# Designing a minibinder for a DUF982 domain-containing protein

The surface this binder covers is largely helical, with an exposed proline and phenylalanine and several alanines bordered by charged side chains. It belongs to a DUF982 domain-containing protein from a Mesorhizobium species. Every structure and binding effect here is inferred by computation, not observed.

Target sequence: MSELILPTPMRIKPHGSDTIRDVATLRDASEILIDWRQAKRGPFYQAAREKVEAALETQRGAAEAQEAFAALCSHAGVLVR

The 80-residue starting binder, our first lead: MSEELYEKLKKLLKEESENFSDELLEELKSAFEFIKEYGSPSFFLFFLEAVIKQGYRYSPKYIKNAKKLFEKAKKLIEKQ

Folding the sequences together gives this model.
Amino acid sequence: MSELILPTPMRIKPHGSDTIRDVATLRDASEILIDWRQAKRGPFYQAAREKVEAALETQRGAAEAQEAFAALCSHAGVLVR
Amino acid sequence: MSEELYEKLKKLLKEESENFSDELLEELKSAFEFIKEYGSPSFFLFFLEAVIKQGYRYSPKYIKNAKKLFEKAKKLIEKQ
Repeated sequence: MSELILPTPMRIKPHGSDTIRDVATLRDASEILIDWRQAKRGPFYQAAREKVEAALETQRGAAEAQEAFAALCSHAGVLVR
Repeated sequence: MSEELYEKLKKLLKEESENFSDELLEELKSAFEFIKEYGSPSFFLFFLEAVIKQGYRYSPKYIKNAKKLFEKAKKLIEKQ
């Protein structure tokens, strides 16, 4: 099981949703990336996907992967504090 | 990261701003603001690599300029 716990748990609120999603592991982040809107898959998405996938493969770099994923979510306006 | 490095990178991005479309410049600024608040300067380099990998989304001129910005930023970061 390549389940890496994020250094700091995150919460996101997808656009058009009343539901806040907890993101505690890289697997949680990966599931959100899989559903990411195709039209919104720019450089932030590319960076987040690459870091999250690498961290799940290597079991290292969870902090860097979280950084890239948080940047994507912040840029998209879905990051909850 | 050090205040000196942050200011050097900020100045570099400002100097390079006219070399990008408004859309790409907005994304670069967003990535740069993220390293101020949450991140490390290495994220900015990784973001630039992501821009370059998505070359099909941008004109070749802006990809060439992104590669130049990457090398300049890398030199500043490596001097720390």

Each variant makes one mutation in the binder and is compared with the current lead.

## Glutamate in place of Lys53

Lys53, on binder helix 3, forms a salt bridge with target Glu50. Does glutamate here favour predicted binding or disfavour it?

Result: Neither, it seems, so the lead stays. Glu53 sits near the like-charged target Glu50 but hydrogen-bonds to target Gln46, perhaps offsetting the lost bridge.

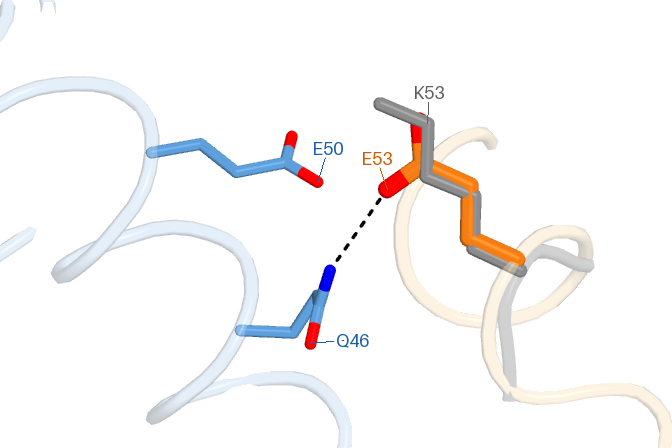
Glutamate in place of Lys53, with the old side chain grey, the new one orange and target Gln46 and Glu50 blue. The close-ups each come from a single predicted structure, whose polar contacts are dashed; the text counts only contacts that most of the models share.

## Arginine in place of Tyr38

Tyr38, on binder helix 2, rests against target Arg81 and hydrogen-bonds to it. Which bin fits arginine here: stronger predicted binder, weaker, or no change?

Result: Stronger in the model, and this variant becomes the current lead. Arg38 loses both interactions and puts a positive charge near target Arg81, so the contacts do not explain the gain.

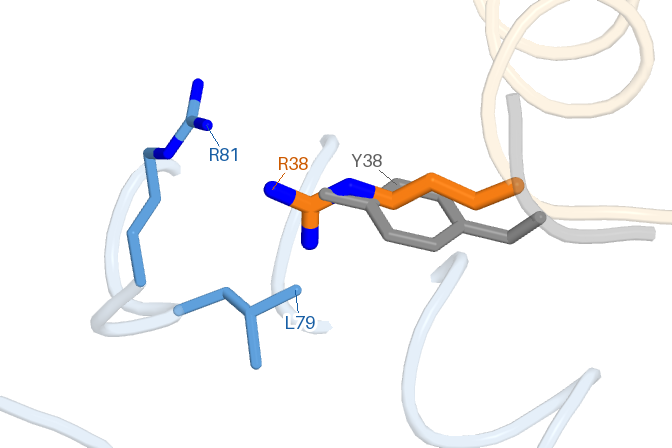
Arginine in place of Tyr38, with target Leu79 and Arg81.

## Tyrosine in place of Phe47

Phe47, on binder helix 3, lies against target Pro43 and Phe44. True or false: tyrosine here strengthens predicted binding?

Result: False; modelled binding gets much weaker. The ring keeps both partners, while binder Gln54 loses contact with target Gln46. This nonpolar spot may demand a close fit that the hydroxyl spoils.

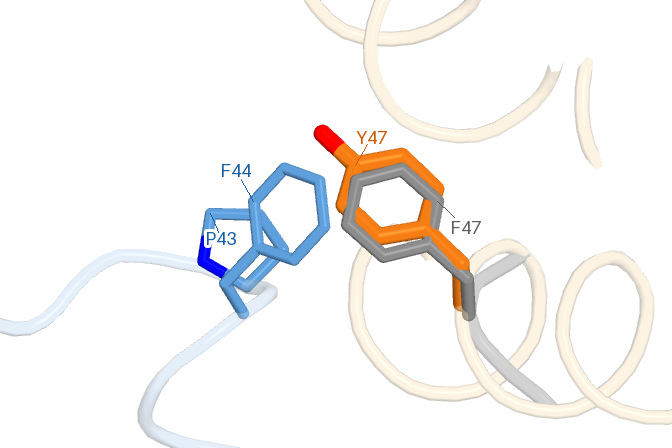
Tyrosine in place of Phe47, with target Pro43 and Phe44.

## Glutamine in place of Glu27

Glu27, on binder helix 2, only grazes target Pro43, Phe44 and His75. Is glutamine expected to favour binding or disfavour it?

Result: Neither, by the prediction, and the lead is unchanged. Gln27 is just as peripheral, so charge here probably matters little.

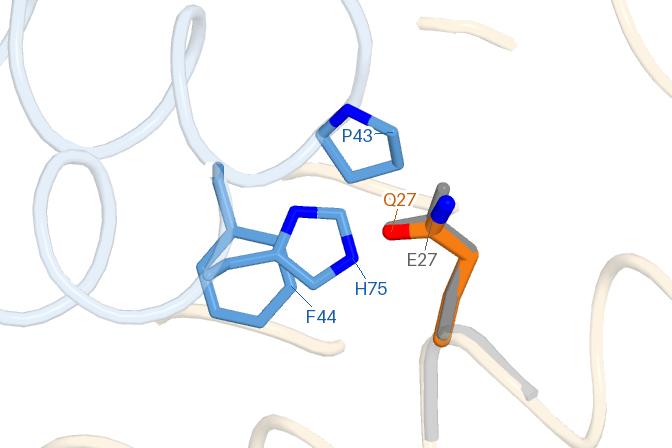
Glutamine in place of Glu27, with target Pro43, Phe44 and His75.

## Tyrosine in place of Ala31

Ala31, on binder helix 2, touches target Phe44. Does the tyrosine variant sort as a stronger, weaker or unchanged binder?

Result: A far weaker predicted binder. No reliable bound arrangement emerges, probably because a ring cannot fit where a methyl group sat.

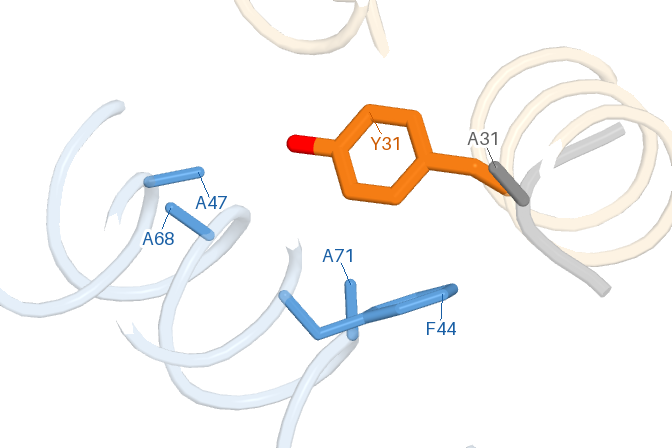
Tyrosine in place of Ala31, with target Phe44, Ala47, Ala68 and Ala71.

## Isoleucine in place of Phe43

Phe43, on binder helix 3, nestles among target Phe44, Glu67, Ala68 and Ala71. True or false: isoleucine improves modelled binding?

Result: False; predicted binding drops sharply. Ile43 reaches only target Glu67 and Ala71, and binder Ser40 loses its backbone hydrogen bond. Despite new contacts elsewhere, the smaller side chain seems unable to fill the ring's space.

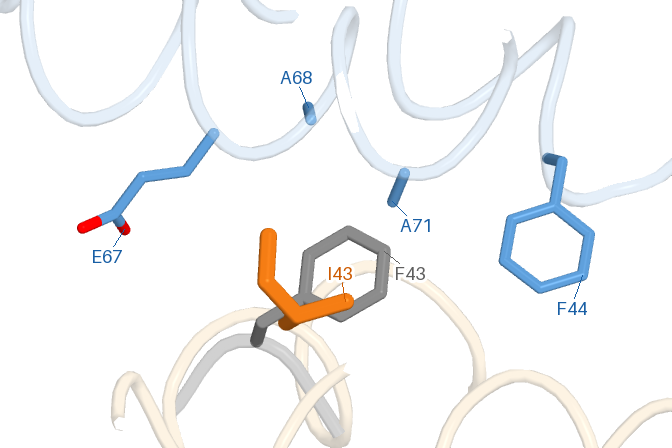
Isoleucine in place of Phe43, with target Phe44, Glu67, Ala68 and Ala71.

## Asparagine in place of Ser30

Ser30, on binder helix 2, touches target Phe44 and hydrogen-bonds to target His75. Does asparagine help or hinder predicted binding?

Result: It hinders it in the model. Asn30 keeps both interactions, leaving the decline unexplained by the contacts.

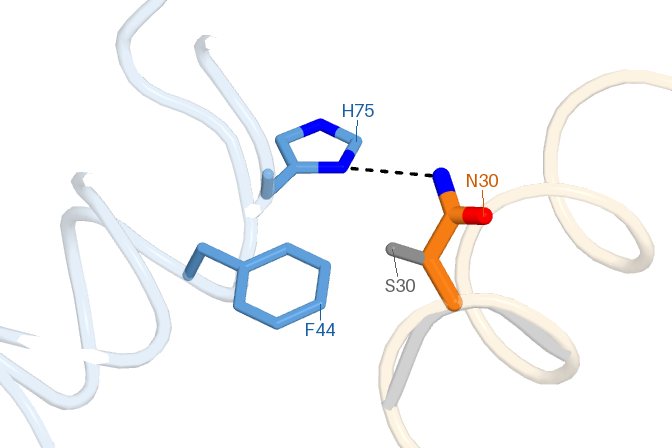
Asparagine in place of Ser30, with target Phe44 and His75.

## Methionine in place of Phe34

Phe34, on binder helix 2, covers target Glu67, Ala70 and Ala71. Where does methionine belong: stronger, weaker or no change?

Result: Much weaker, as computed. Met34 keeps target Ala71 but trades the others for target Phe44 and Ser74. A flexible chain probably covers this patch less well than a flat ring.

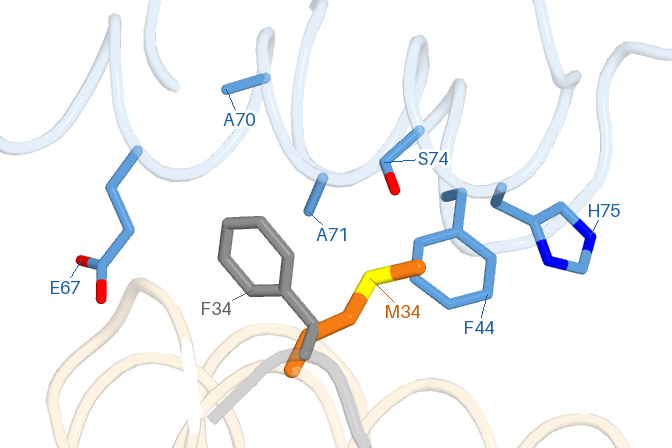
Methionine in place of Phe34, with target Phe44, Glu67, Ala70, Ala71 and Ser74.

## Phenylalanine in place of Ala31

Binder Ala31 sets its methyl group against target Phe44. True or false: phenylalanine here strengthens predicted binding?

Result: False; binding is predicted to be far weaker. As with tyrosine, the complex cannot be modelled with confidence, suggesting that bulk is the trouble, with or without a hydroxyl.

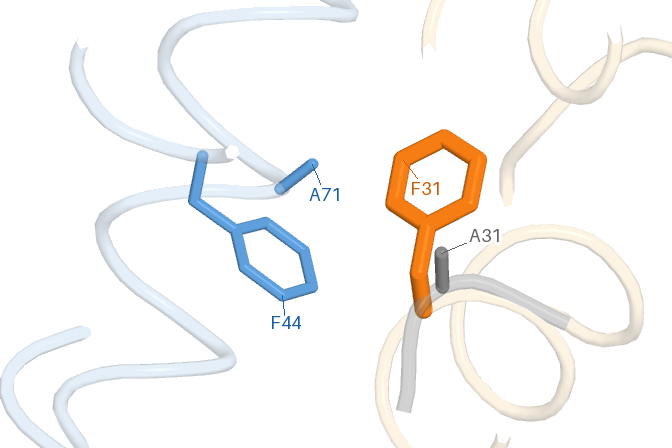
Phenylalanine in place of Ala31, with target Phe44 and Ala71.

## Glutamate in place of Phe34

Binder Phe34 spans target Glu67, Ala70 and Ala71. Does glutamate favour modelled binding or disfavour it?

Result: It disfavours predicted binding, though less than methionine does. Glu34 retains only target Ala71, and binder Ser40 loses its backbone hydrogen bond. A new hydrogen bond to target Ser74 may partly make up for the missing ring.

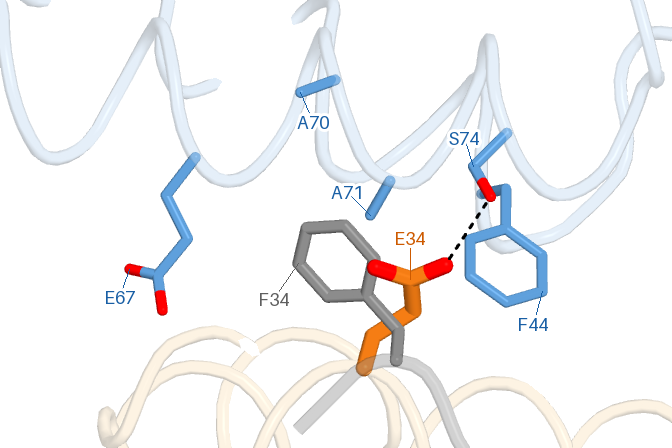
Glutamate in place of Phe34, with target Glu67, Ala70, Ala71 and Ser74.

## Methionine in place of Arg57

Arg57, on binder helix 3, just brushes target Arg41 and Gly42. Is the methionine variant a stronger, weaker or unchanged binder?

Result: A weaker one, by prediction. Met57 makes no lasting contact with the target. Arginine can donate hydrogen bonds to this loop's backbone, which may matter despite its light touch.

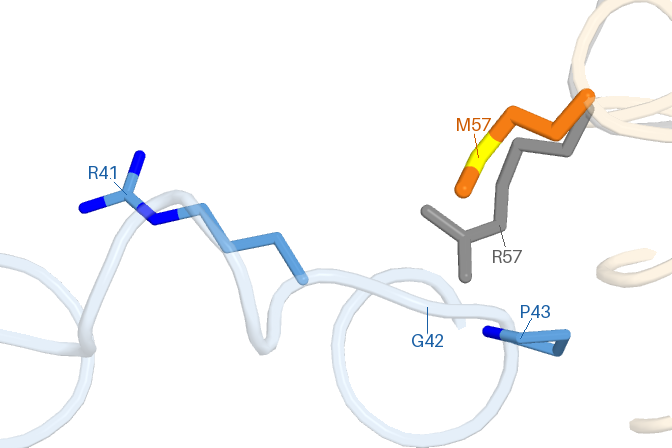
Methionine in place of Arg57, with target Arg41, Gly42 and Pro43.

## Methionine in place of Gln54

Gln54, on binder helix 3, hydrogen-bonds to the backbone of target Arg41 and Gly42 and touches target Gly42, Pro43 and Gln46. True or false: methionine improves predicted binding?

Result: False; computed binding is essentially unchanged, and the lead stays. Met54 keeps the packing without the hydrogen bonds. Binder Arg57 now bonds to the backbone of target Arg41, possibly compensating.

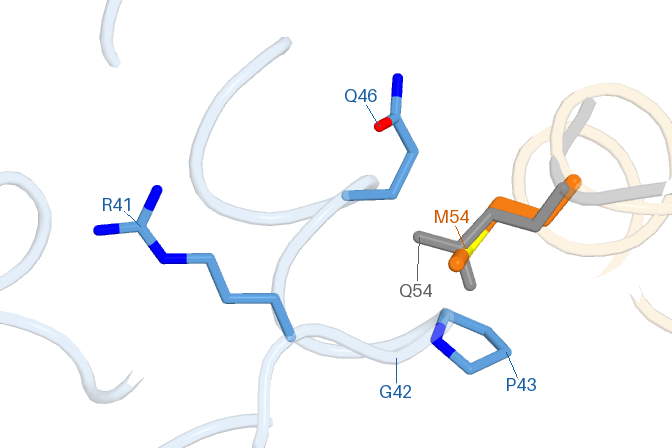
Methionine in place of Gln54, with target Arg41, Gly42, Pro43 and Gln46.

## Leucine in place of Phe43

Binder Phe43 contacts target Phe44, Glu67, Ala68 and Ala71. Is leucine expected to favour binding or disfavour it?

Result: It strongly disfavours predicted binding. The binder finds no dependable placement, suggesting that hydrophobicity alone cannot replace the ring's size and shape.

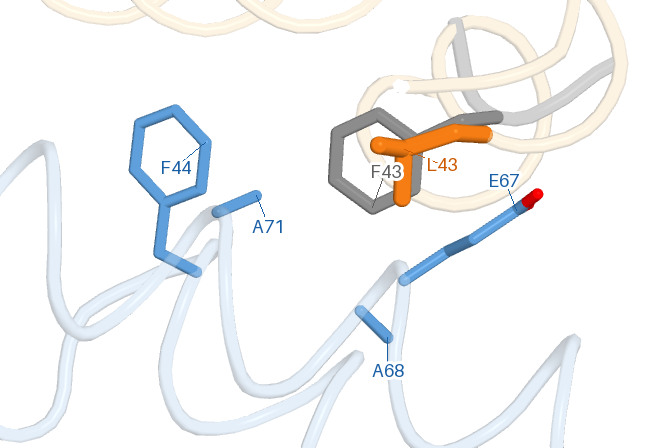
Leucine in place of Phe43, with target Phe44, Glu67, Ala68 and Ala71.

## Isoleucine in place of Gln54

Binder Gln54 hydrogen-bonds to the target's loop and lies against target Gly42, Pro43 and Gln46. Which bin takes isoleucine: stronger, weaker or no change?

Result: No real change in predicted binding, so the lead holds. Ile54 preserves the packing, and binder Arg57 again bonds to the backbone of target Arg41. Glutamine's own hydrogen bonds appear replaceable.

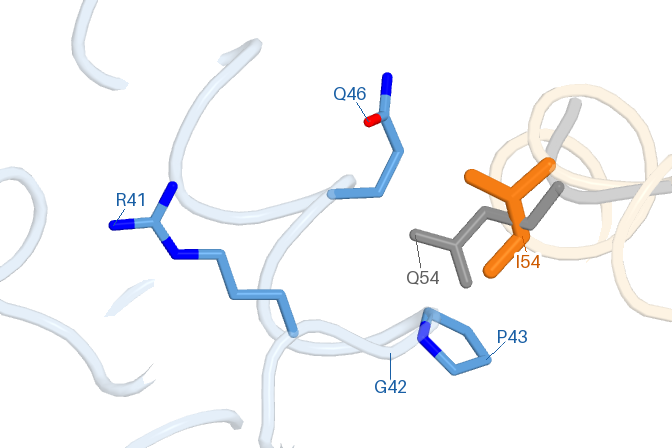
Isoleucine in place of Gln54, with target Arg41, Gly42, Pro43 and Gln46.

## Valine in place of Phe43

The ring of binder Phe43 links target Phe44 with target Glu67, Ala68 and Ala71. True or false: valine strengthens modelled binding?

Result: False; predicted binding falls steeply. Val43 reaches only target Ala71, and binder Ser40 loses its backbone hydrogen bond. Like isoleucine and leucine, valine probably leaves the space underfilled.

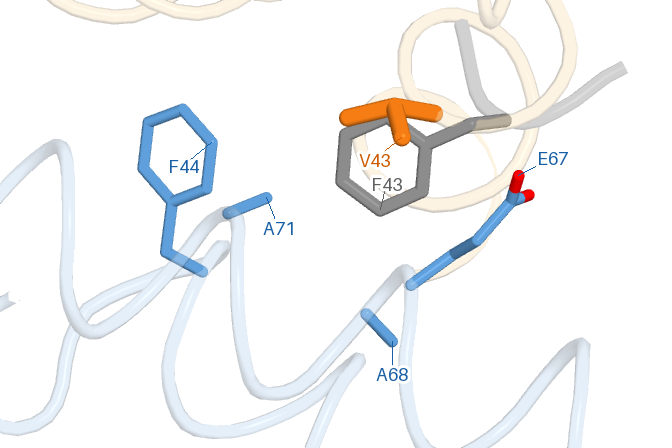
Valine in place of Phe43, with target Phe44, Glu67, Ala68 and Ala71.

## Leucine in place of Phe34

Binder Phe34 rests on target Glu67, Ala70 and Ala71. Does leucine help or hinder predicted binding?

Result: It hinders it greatly in the model. Leu34 touches target Phe44 and Ala71. Like methionine and glutamate, it misses target Glu67 and Ala70, so the ring's reach seems important.

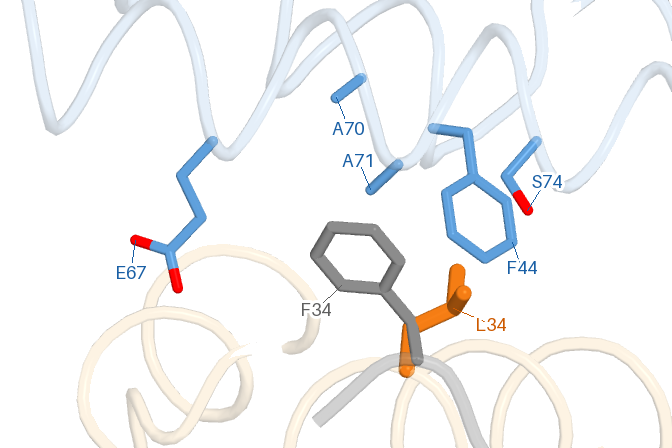
Leucine in place of Phe34, with target Phe44, Glu67, Ala70 and Ala71.

## Valine in place of Ser40

Ser40, in the loop between binder helices 2 and 3, hydrogen-bonds to target Glu67 through both backbone and side chain. Does valine give a stronger, weaker or unchanged binder?

Result: A weaker predicted binder. Val40 touches target Glu67 without hydrogen bonding, a loss that a new salt bridge from binder Arg38 to that glutamate apparently cannot repay.

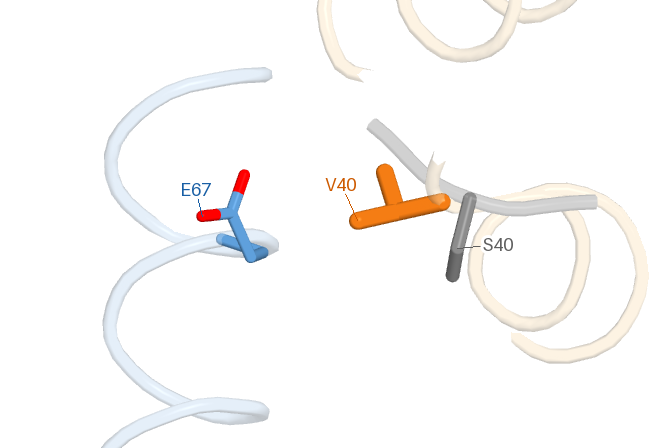
Valine in place of Ser40, with target Glu67.

## Isoleucine in place of Phe47

Binder Phe47 meets target Pro43 and Phe44. True or false: isoleucine improves predicted binding?

Result: False; computed binding is much weaker. Ile47 keeps both partners, but binder Phe46 and Ala50 lose contact with target Ala47. Taken with tyrosine, this suggests a need for a flat, wholly nonpolar ring.

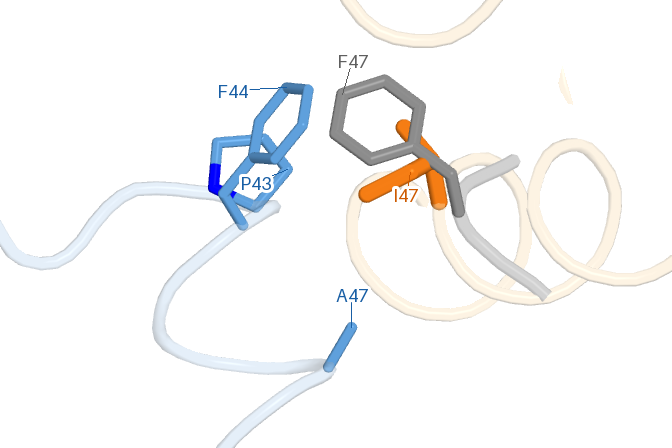
Isoleucine in place of Phe47, with target Pro43, Phe44 and Ala47.

## Tryptophan in place of Phe46

In the current lead, Phe46 on binder helix 3 touches target Ala47 and Lys51. Does tryptophan favour predicted binding or disfavour it?

Result: It favours it in the model, and this variant becomes the current lead. Trp46 leaves target Ala47, keeps Lys51 and adds Glu64, Glu67 and Ala68. Its broader ring probably covers enough surface to outweigh losses elsewhere, including the hydrogen bond from binder Ser30 to target His75.

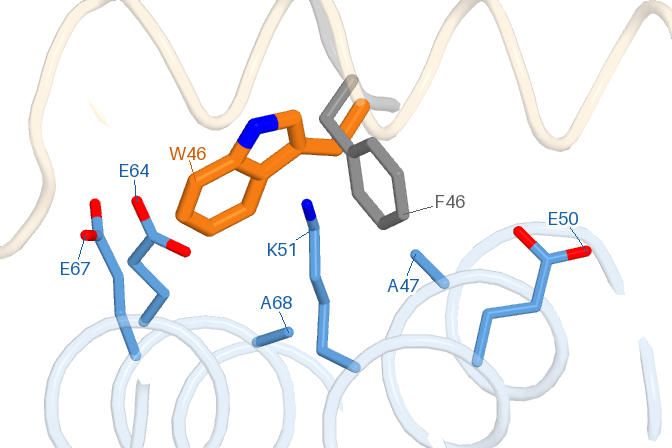
Tryptophan in place of Phe46, with target Ala47, Lys51, Glu64, Glu67 and Ala68.

## What this target wants from a binder

The best design carries arginine in place of Tyr38 and tryptophan in place of Phe46. It is predicted to bind better than the start, with a confidently modelled interface.

Final sequence: MSEELYEKLKKLLKEESENFSDELLEELKSAFEFIKERGSPSFFLWFLEAVIKQGYRYSPKYIKNAKKLFEKAKKLIEKQ

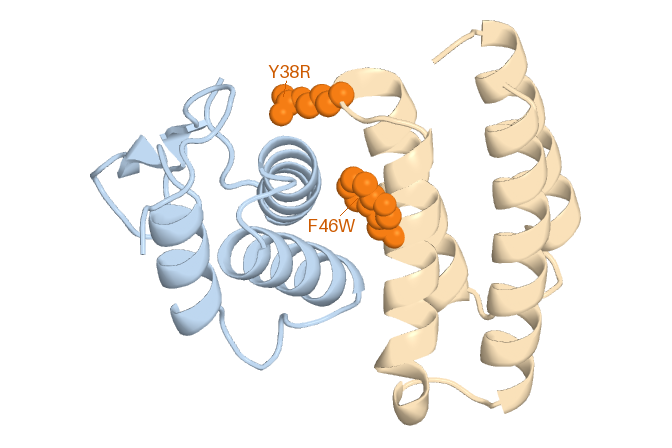
The final complex, target pale blue and binder pale orange, with the changed side chains, Arg38 and Trp46, as orange spheres.

The predictions favour an aromatic core on the binder: Phe34 over target Glu67, Ala70 and Ala71; Phe43 against target Phe44, Ala68 and Ala71; and Phe47 on target Pro43 and Phe44. Binder position 46 accommodates the larger tryptophan, reaching from target Lys51 to Ala68.

Around that core, they favour a small Ala31, Ser30 over asparagine, Ser40 for hydrogen bonding to target Glu67, and Arg57 near the target's loop. Arginine is also preferred to tyrosine at binder position 38, for unclear reasons. Binder positions 27, 53 and 54 tolerate the mutations tried.

The changes to avoid, by these predictions, are rings at binder position 31, non-aromatic replacements for the core phenylalanines, a hydroxyl on binder Phe47, and nonpolar substitutes for binder Ser40 or Arg57.